# Changing a minibinder against a Phenylobacterium oxidase family protein

The target was a pyridoxamine 5'-phosphate oxidase family protein, or possibly one domain of it, from an unclassified Phenylobacterium. Its site combined helical surface with neighbouring loops and mixed charged with hydrophobic side chains.

Target sequence: MSEKLTDDVLELLEGRHDMTLASLLPDGGPHAVVVSYASRGLSLYFGCDPSSQKAANIARDPRVAITITSPYSDWSQIRGLAISGHARRLNGEAAERAAECFMKKFDEIAQYITTGAEIALFEIVIQRVSLLDYRRGFGHVARGRASSRQDGGLTWDDAAASA

Starting binder, 93 residues: SEKKLKKKRKIALKHTPNIIKTVESLDTSTKKGREKAEFLTKIAAFLYLRGYGESMTKEEKDFVAAIRKGKMKTKKEQLKAIEKLLEIAKRYQ

All structures and verdicts on binding came from computed predictions of the interface, with nothing measured.

The binder faced the site with its first and second helices and one residue from its third. Below, residues numbered up to 68 belong to the binder, and those from 93 upward to the target. Each mutant was made from the best design so far and compared with it.

## Threonine in place of Ile19, alanine in place of Leu40

Ile19 on the binder's first helix and Leu40 on its second both rested against target Thr114. Predicted binding was far weaker, and the mutant had no reliable pose. Both changes removed hydrophobic bulk, probably leaving Thr114 poorly supported, though their effects could not be separated.

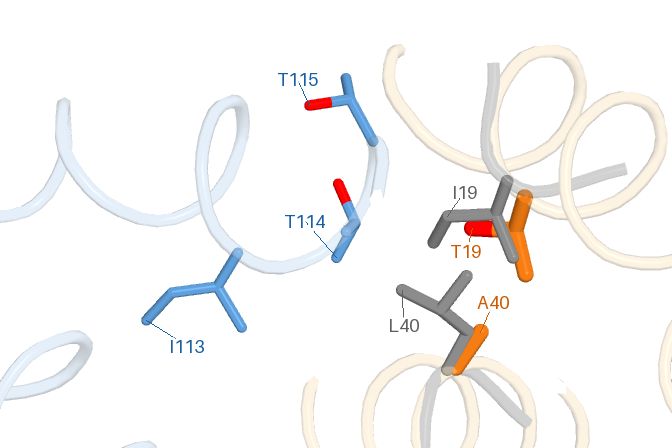
Thr19 and Ala40 near target Ile113, Thr114 and Thr115, with old side chains gray, new ones orange and target residues blue. Here and below, any dashes link polar atoms that lie close in one sampled model; only those that persist from model to model count as bonds in the text.

## Valine in place of Ile43, glutamate in place of Arg50

On the second helix, Ile43 touched target Met103 and Ile113, while Arg50 hydrogen-bonded to the Met103 backbone. Computed binding went up, and both changes were carried forward. Val43 kept both hydrophobic partners, and Glu50 lay against Lys104. A negative side chain plausibly suited that lysine better than arginine had, but the smaller valine may also have helped.

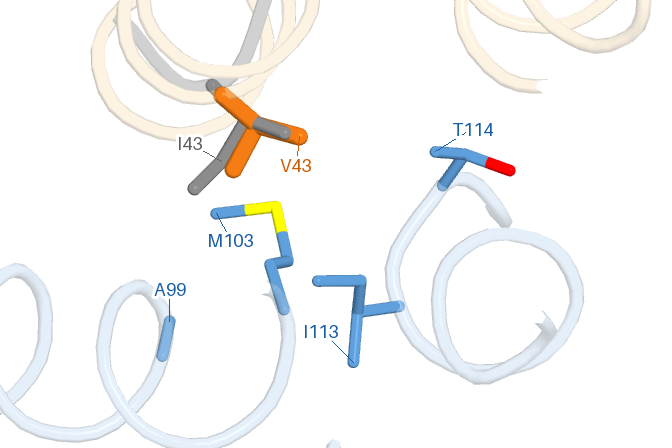
Valine in place of Ile43, near target Ala99, Met103, Ile113 and Thr114.

## Alanine in place of Phe46

The ring of Phe46, on the second helix, lay across target Glu100, Met103 and Lys104. Predicted binding fell sharply, and no trustworthy pose emerged. Long side chains, even charged ones, offer hydrocarbon surface to a ring, and alanine was probably too short to cover it.

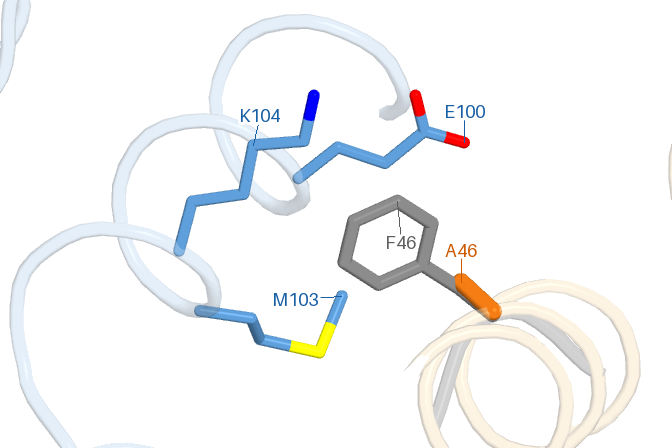
Ala46, overlaid on the earlier pose, near target Glu100, Met103 and Lys104.

## Isoleucine in place of Lys32

Lys32, on the second helix, formed a salt bridge with Glu118 in a target loop. This mutant's predicted binding was weaker. Ile32 found no lasting partner, and Lys36 lost its contacts with Thr115, Gly116 and Ala117, although Phe39 reached Ile113. The charge pair may have held this end of the helix against the loop.

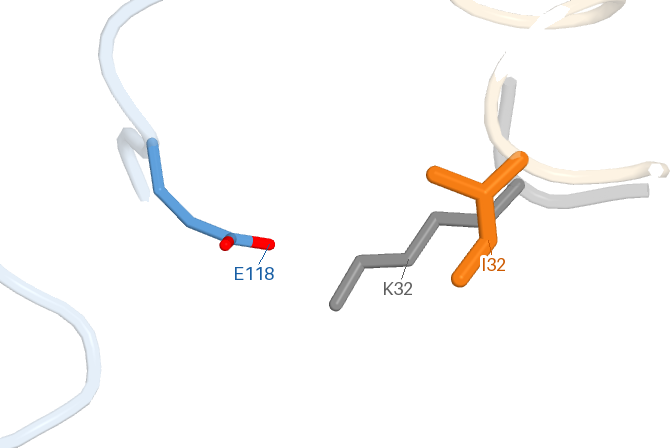
Isoleucine in place of Lys32, near target Glu118.

## Tyrosine in place of Ile19, isoleucine in place of Leu40

These changes again replaced two residues resting on target Thr114. Computed binding stayed about level, and neither was kept. Tyr19 lay against Ile113 and Thr114 and hydrogen-bonded to the Ala110 backbone, while Ile40 only grazed the target. Those gains may have been offset by losses, including the Lys32 salt bridge and Asn18's hydrogen bond.

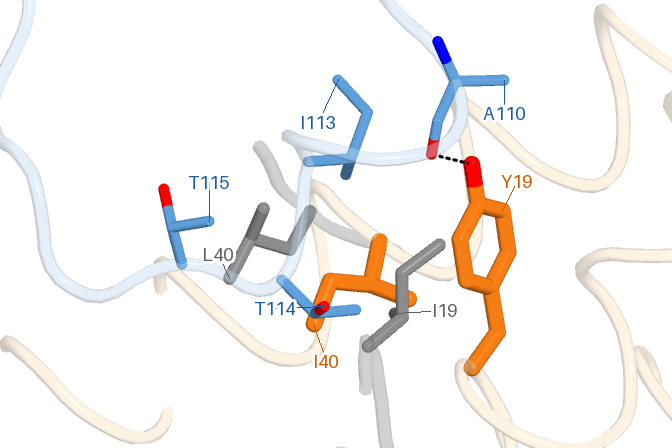
Tyr19 and Ile40 near target Ala110, Ile113, Thr114 and Thr115.

## Arginine in place of Lys14, alanine in place of Asn18

On the first helix, Lys14 had no regular partner, whereas Asn18 hydrogen-bonded to the target backbone at Thr114. Predicted binding was much weaker, with no dependable pose. Alanine's lack of a hydrogen-bonding side chain was the likelier cause, but the arginine was never tested alone.

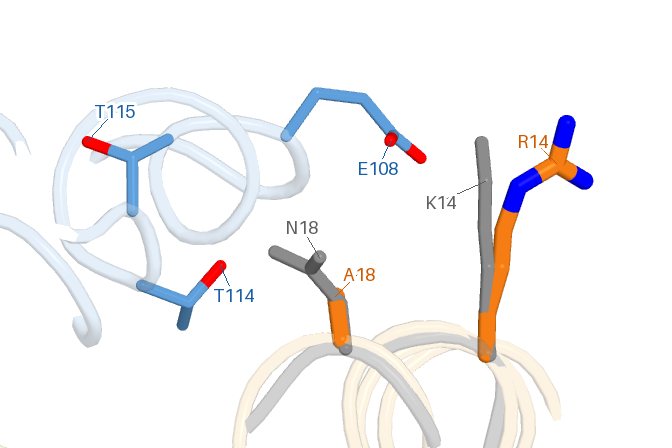
Arg14 and Ala18, overlaid on the earlier pose, near target Glu108, Thr114 and Thr115.

## Leucine in place of both His15 and Phe46

His15, on the first helix, touched target Ala110 and Gln111, and Phe46 spanned Glu100, Met103 and Lys104. Computed binding went down steeply. Leu15 kept histidine's partners, but Leu46 missed Lys104, and backbone hydrogen bonds from Asn18 to Thr114 and Lys36 to Thr115 disappeared. Losing the flat ring at 46 or the polarity at 15 could have been responsible.

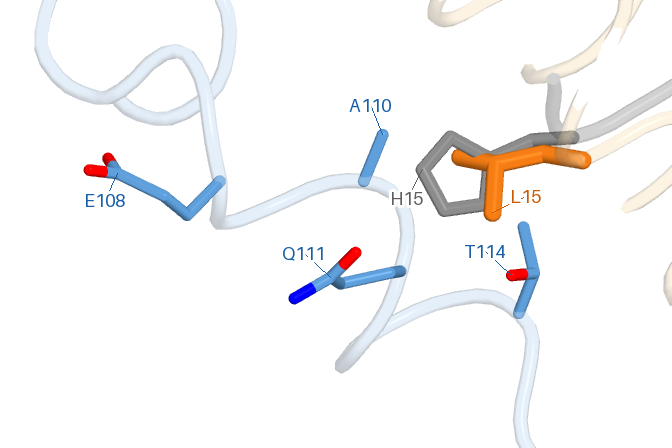
Leucine in place of His15, near target Glu108, Ala110, Gln111 and Thr114.

## Isoleucine in place of Val43, serine in place of Glu50

Val43 sat against target Met103 and Ile113, and Glu50 against Lys104. The pair of changes made predicted binding weaker. Ile43 touched only Met103, Ser50 made no steady contact, and Asn18 lost its hydrogen bond. Isoleucine may have fitted less neatly, or serine may have been too short to reach the lysine.

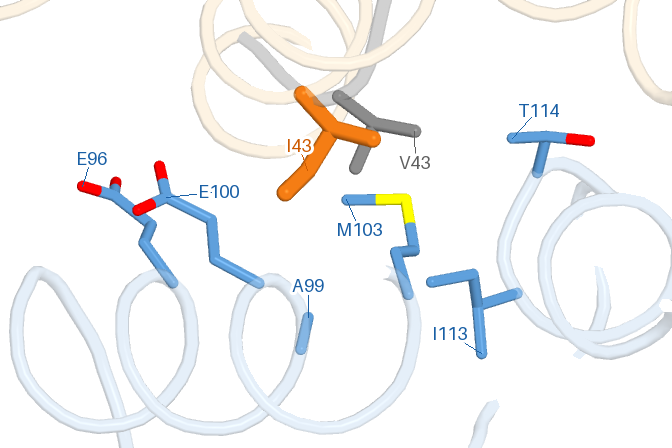
Isoleucine in place of Val43, near target Ala99, Met103, Ile113 and Thr114.

## Asparagine in place of His15

His15 lay against target Ala110 and Gln111 without a hydrogen bond. Predicted binding was stronger, and this mutant became the best design so far. Asn15 still touched Ala110 and now hydrogen-bonded to the Gln111 backbone, while Leu47 also reached Ala110. The compact amide apparently satisfied a backbone group that the ring had not.

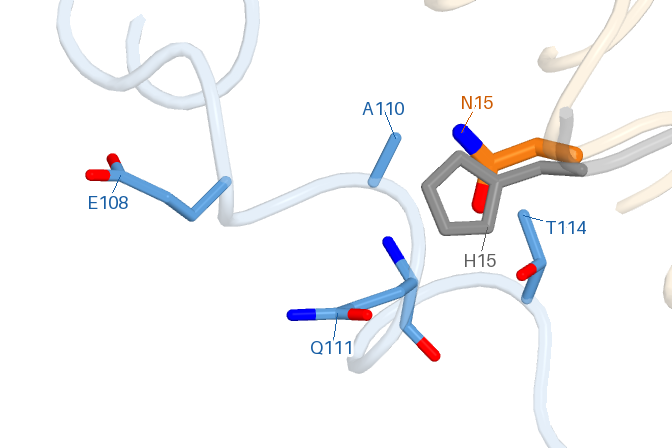
Asparagine in place of His15, near target Glu108, Ala110, Gln111 and Thr114.

## Isoleucine in place of Leu40, leucine in place of Glu50

Leu40 rested on target Thr114, and Glu50 now only brushed Lys104. Computed binding dropped a long way. Ile40 still met Thr114, but Leu50 had no partner. Lys7 and Ile11 left Asp107, where Lys8 took over the salt bridge, suggesting that the first helix had shifted. Since Ile40 had been tolerated alongside Tyr19, losing the glutamate seemed the likelier cause.

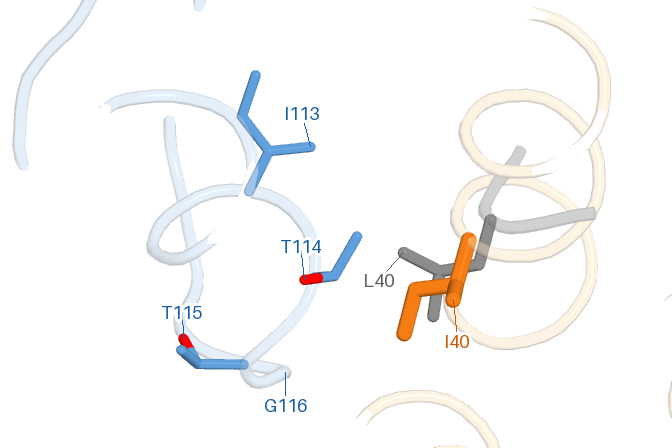
Isoleucine in place of Leu40, near target Ile113, Thr114, Thr115 and Gly116.

## Valine in place of Ile19, histidine in place of Arg68

Ile19 touched target Thr114, and Arg68, on the third helix, formed a salt bridge with Glu100. Computed binding went up, so both changes were kept. Val19 stayed on Thr114, and His68 hydrogen-bonded to Glu100. Asn15 gained a hydrogen bond to Thr114, and Asn18 settled against Thr114 and Thr115, though a few second-helix contacts lapsed. Valine may have let the first helix approach more closely, or histidine may have avoided repulsion from target Arg97.

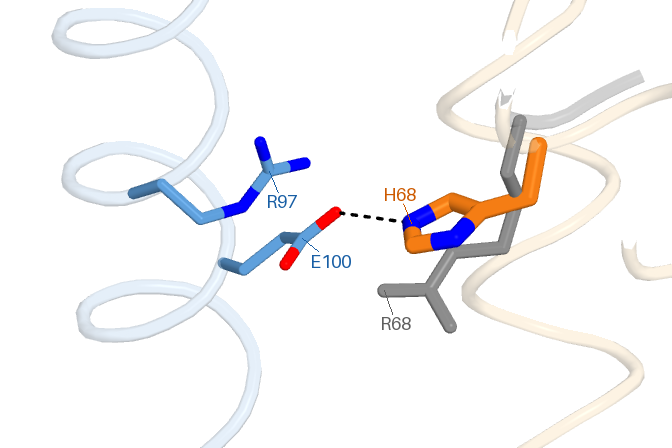
Histidine in place of Arg68, near target Arg97 and Glu100.

## Arginine in place of Lys42

Lys42, on the second helix, lay along target Glu96 and formed a salt bridge with it. Predicted binding came out weaker. Arg42 kept that pairing and added one with Glu93, but also approached Arg97. Repulsion between the arginines may have outweighed the extra salt bridge.

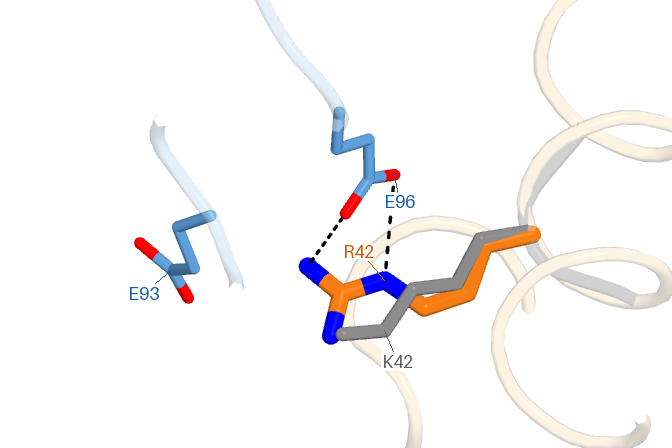
Arginine in place of Lys42, near target Glu93 and Glu96.

## Histidine in place of Asn15, arginine in place of His68

Asn15 hydrogen-bonded to the target's Gln111 backbone and to Thr114, and His68 to Glu100. With both starting residues restored, predicted binding was far weaker. His15 kept contact but made neither hydrogen bond, and Arg68 regained its salt bridge at the price of sitting near Arg97. This agreed with asparagine's earlier benefit, without isolating position 68.

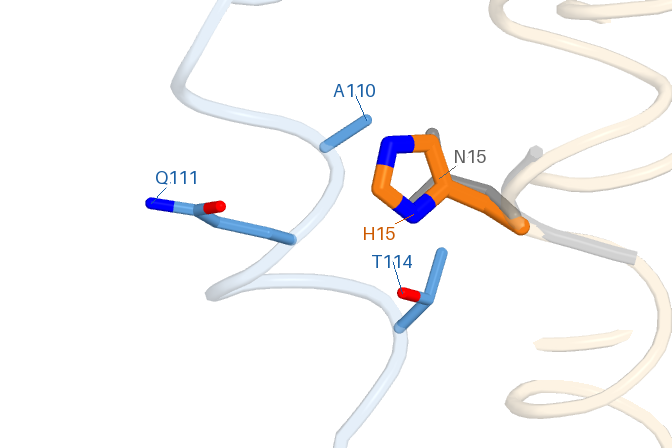
Histidine in place of Asn15, near target Ala110, Gln111 and Thr114.

## Tryptophan in place of Phe46, alanine in place of Glu50

Phe46 covered target Glu100, Met103 and Lys104, and Glu50 also touched Lys104. A large fall in computed binding followed. Trp46 kept all the ring's partners, but Ala50 reached nothing, and Lys36 let go of Gly116. Removing the glutamate was a plausible cause, although the bulkier ring was not tested separately.

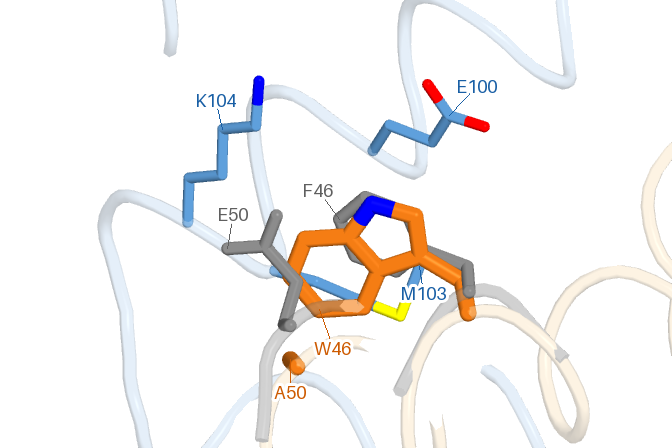
Trp46 and Ala50 near target Glu100, Met103 and Lys104.

## Alanine in place of Lys42, tyrosine in place of Leu47

Lys42 paired with target Glu96, and Leu47, further along the second helix, touched Ala110. Predicted binding became much weaker. Ala42 still touched Glu96 but could form no salt bridge. Tyr47 reached Met103 and hydrogen-bonded to the Ala110 backbone, yet Asn15 lost its hydrogen bonds. The missing charge, crowding by tyrosine, or both may have been responsible.

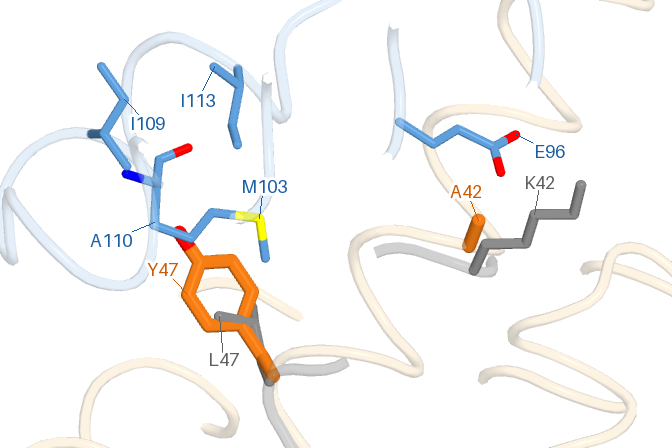
Ala42 and Tyr47 near target Glu96, Met103, Ile109, Ala110 and Ile113.

## Isoleucine in place of Thr22, tyrosine in place of Phe46

Thr22, on the first helix, hydrogen-bonded to the target's Thr114 backbone, while Phe46 lay over Glu100, Met103 and Lys104. Computed binding went down heavily. Tyr46 kept the same partners, whereas Ile22 traded the hydrogen bond for contact with Thr115 and Gly116, and Asn18 and Lys36 rearranged. Losing threonine's hydroxyl may have unsettled this region, though tyrosine could also have contributed.

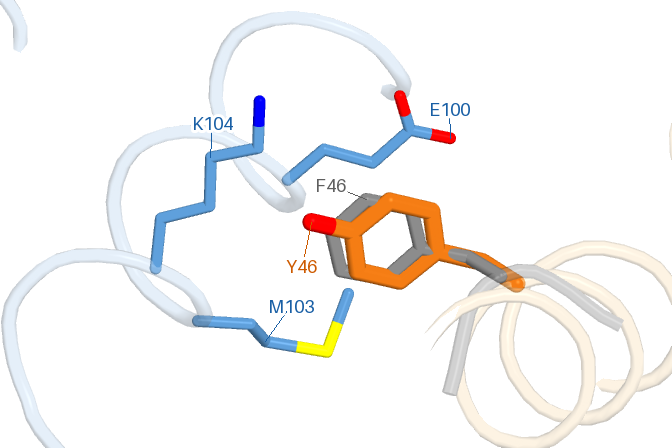
Tyrosine in place of Phe46, near target Glu100, Met103 and Lys104.

## Glycine in place of Leu40

Leu40 now rested against target Ile113. This single change left predicted binding far weaker. Gly40 scarcely reached Thr114, Asn15 lost its bond to Gln111, and Asn18 lost its packing. Glycine probably left a gap at the interface and may also have loosened the helix.

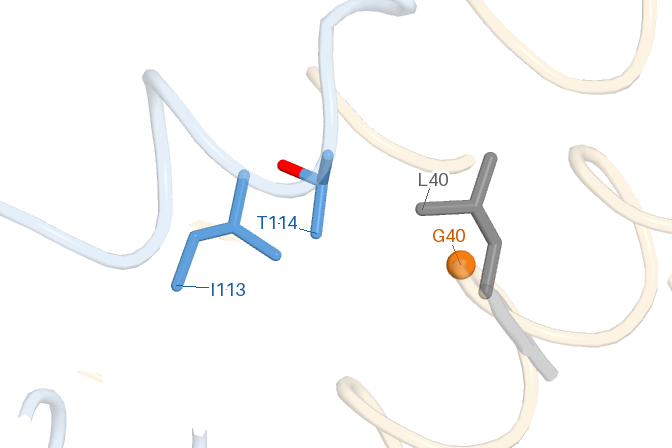
Glycine in place of Leu40, near target Ile113 and Thr114.

## Leucine in place of Ile11, tryptophan in place of Phe46

Ile11, on the first helix, touched target Asp107, and Phe46 covered Glu100, Met103 and Lys104. Computed binding was essentially unchanged, and neither change was adopted. Leu11 added contact with Ala110 and Trp46 kept the ring's partners, while Lys7, Leu47 and Glu50 each lost some packing. Tryptophan thus seemed tolerable, pointing to Ala50 in the earlier tryptophan mutant, unless Leu11 compensated here.

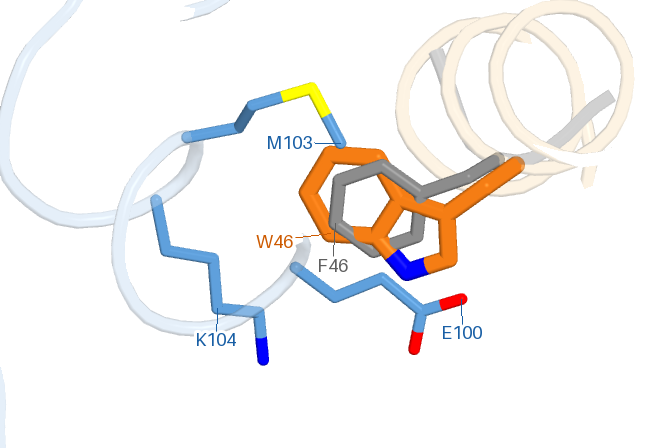
Tryptophan in place of Phe46, near target Glu100, Met103 and Lys104.

## The best design overall

The best design carried asparagine in place of His15, valine in place of both Ile19 and Ile43, glutamate in place of Arg50 and histidine in place of Arg68. Its interface was confidently modelled, and its predicted binding was far stronger than the starting binder's.

Final sequence: SEKKLKKKRKIALKNTPNVIKTVESLDTSTKKGREKAEFLTKVAAFLYLEGYGESMTKEEKDFVAAIHKGKMKTKKEQLKAIEKLLEIAKRYQ

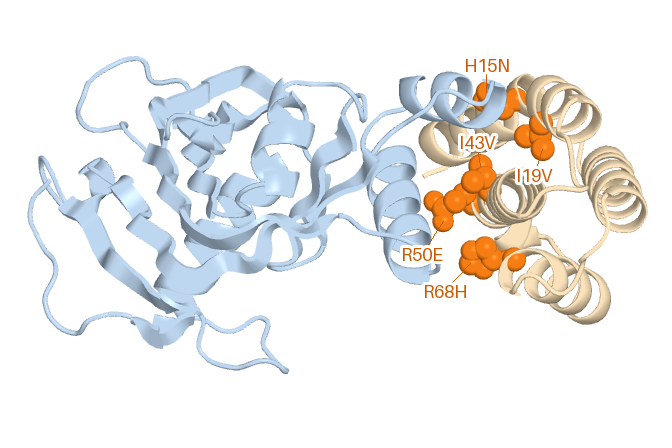
The whole final complex, with the target pale blue, the binder pale orange and side chains that differ from the start as orange spheres.

## What this target wants from a binder

The predictions favored a hydrophobic centre: an aromatic ring at binder position 46 over target Glu100, Met103 and Lys104, and leucine at 40 against Ile113. Compact valines at 19 and 43 suited Thr114 and the Met103 and Ile113 patch, though each arrived with another change.

Along the target's stretch from Gln111 to Thr114, they favored small polar side chains, most clearly asparagine at 15, with less direct support for Asn18 and Thr22. Around the edge, they favored lysines at 32 and 42, facing Glu118 and Glu96. Glutamate at 50 near Lys104 and histidine at 68 near Glu100 also appeared favorable, although neither was tested alone.

The changes to avoid, by these predictions, were stripping the side chain from 40 or 46, removing the charge at 32 or probably 50, and bringing arginine close to target Arg97, even for an extra salt bridge.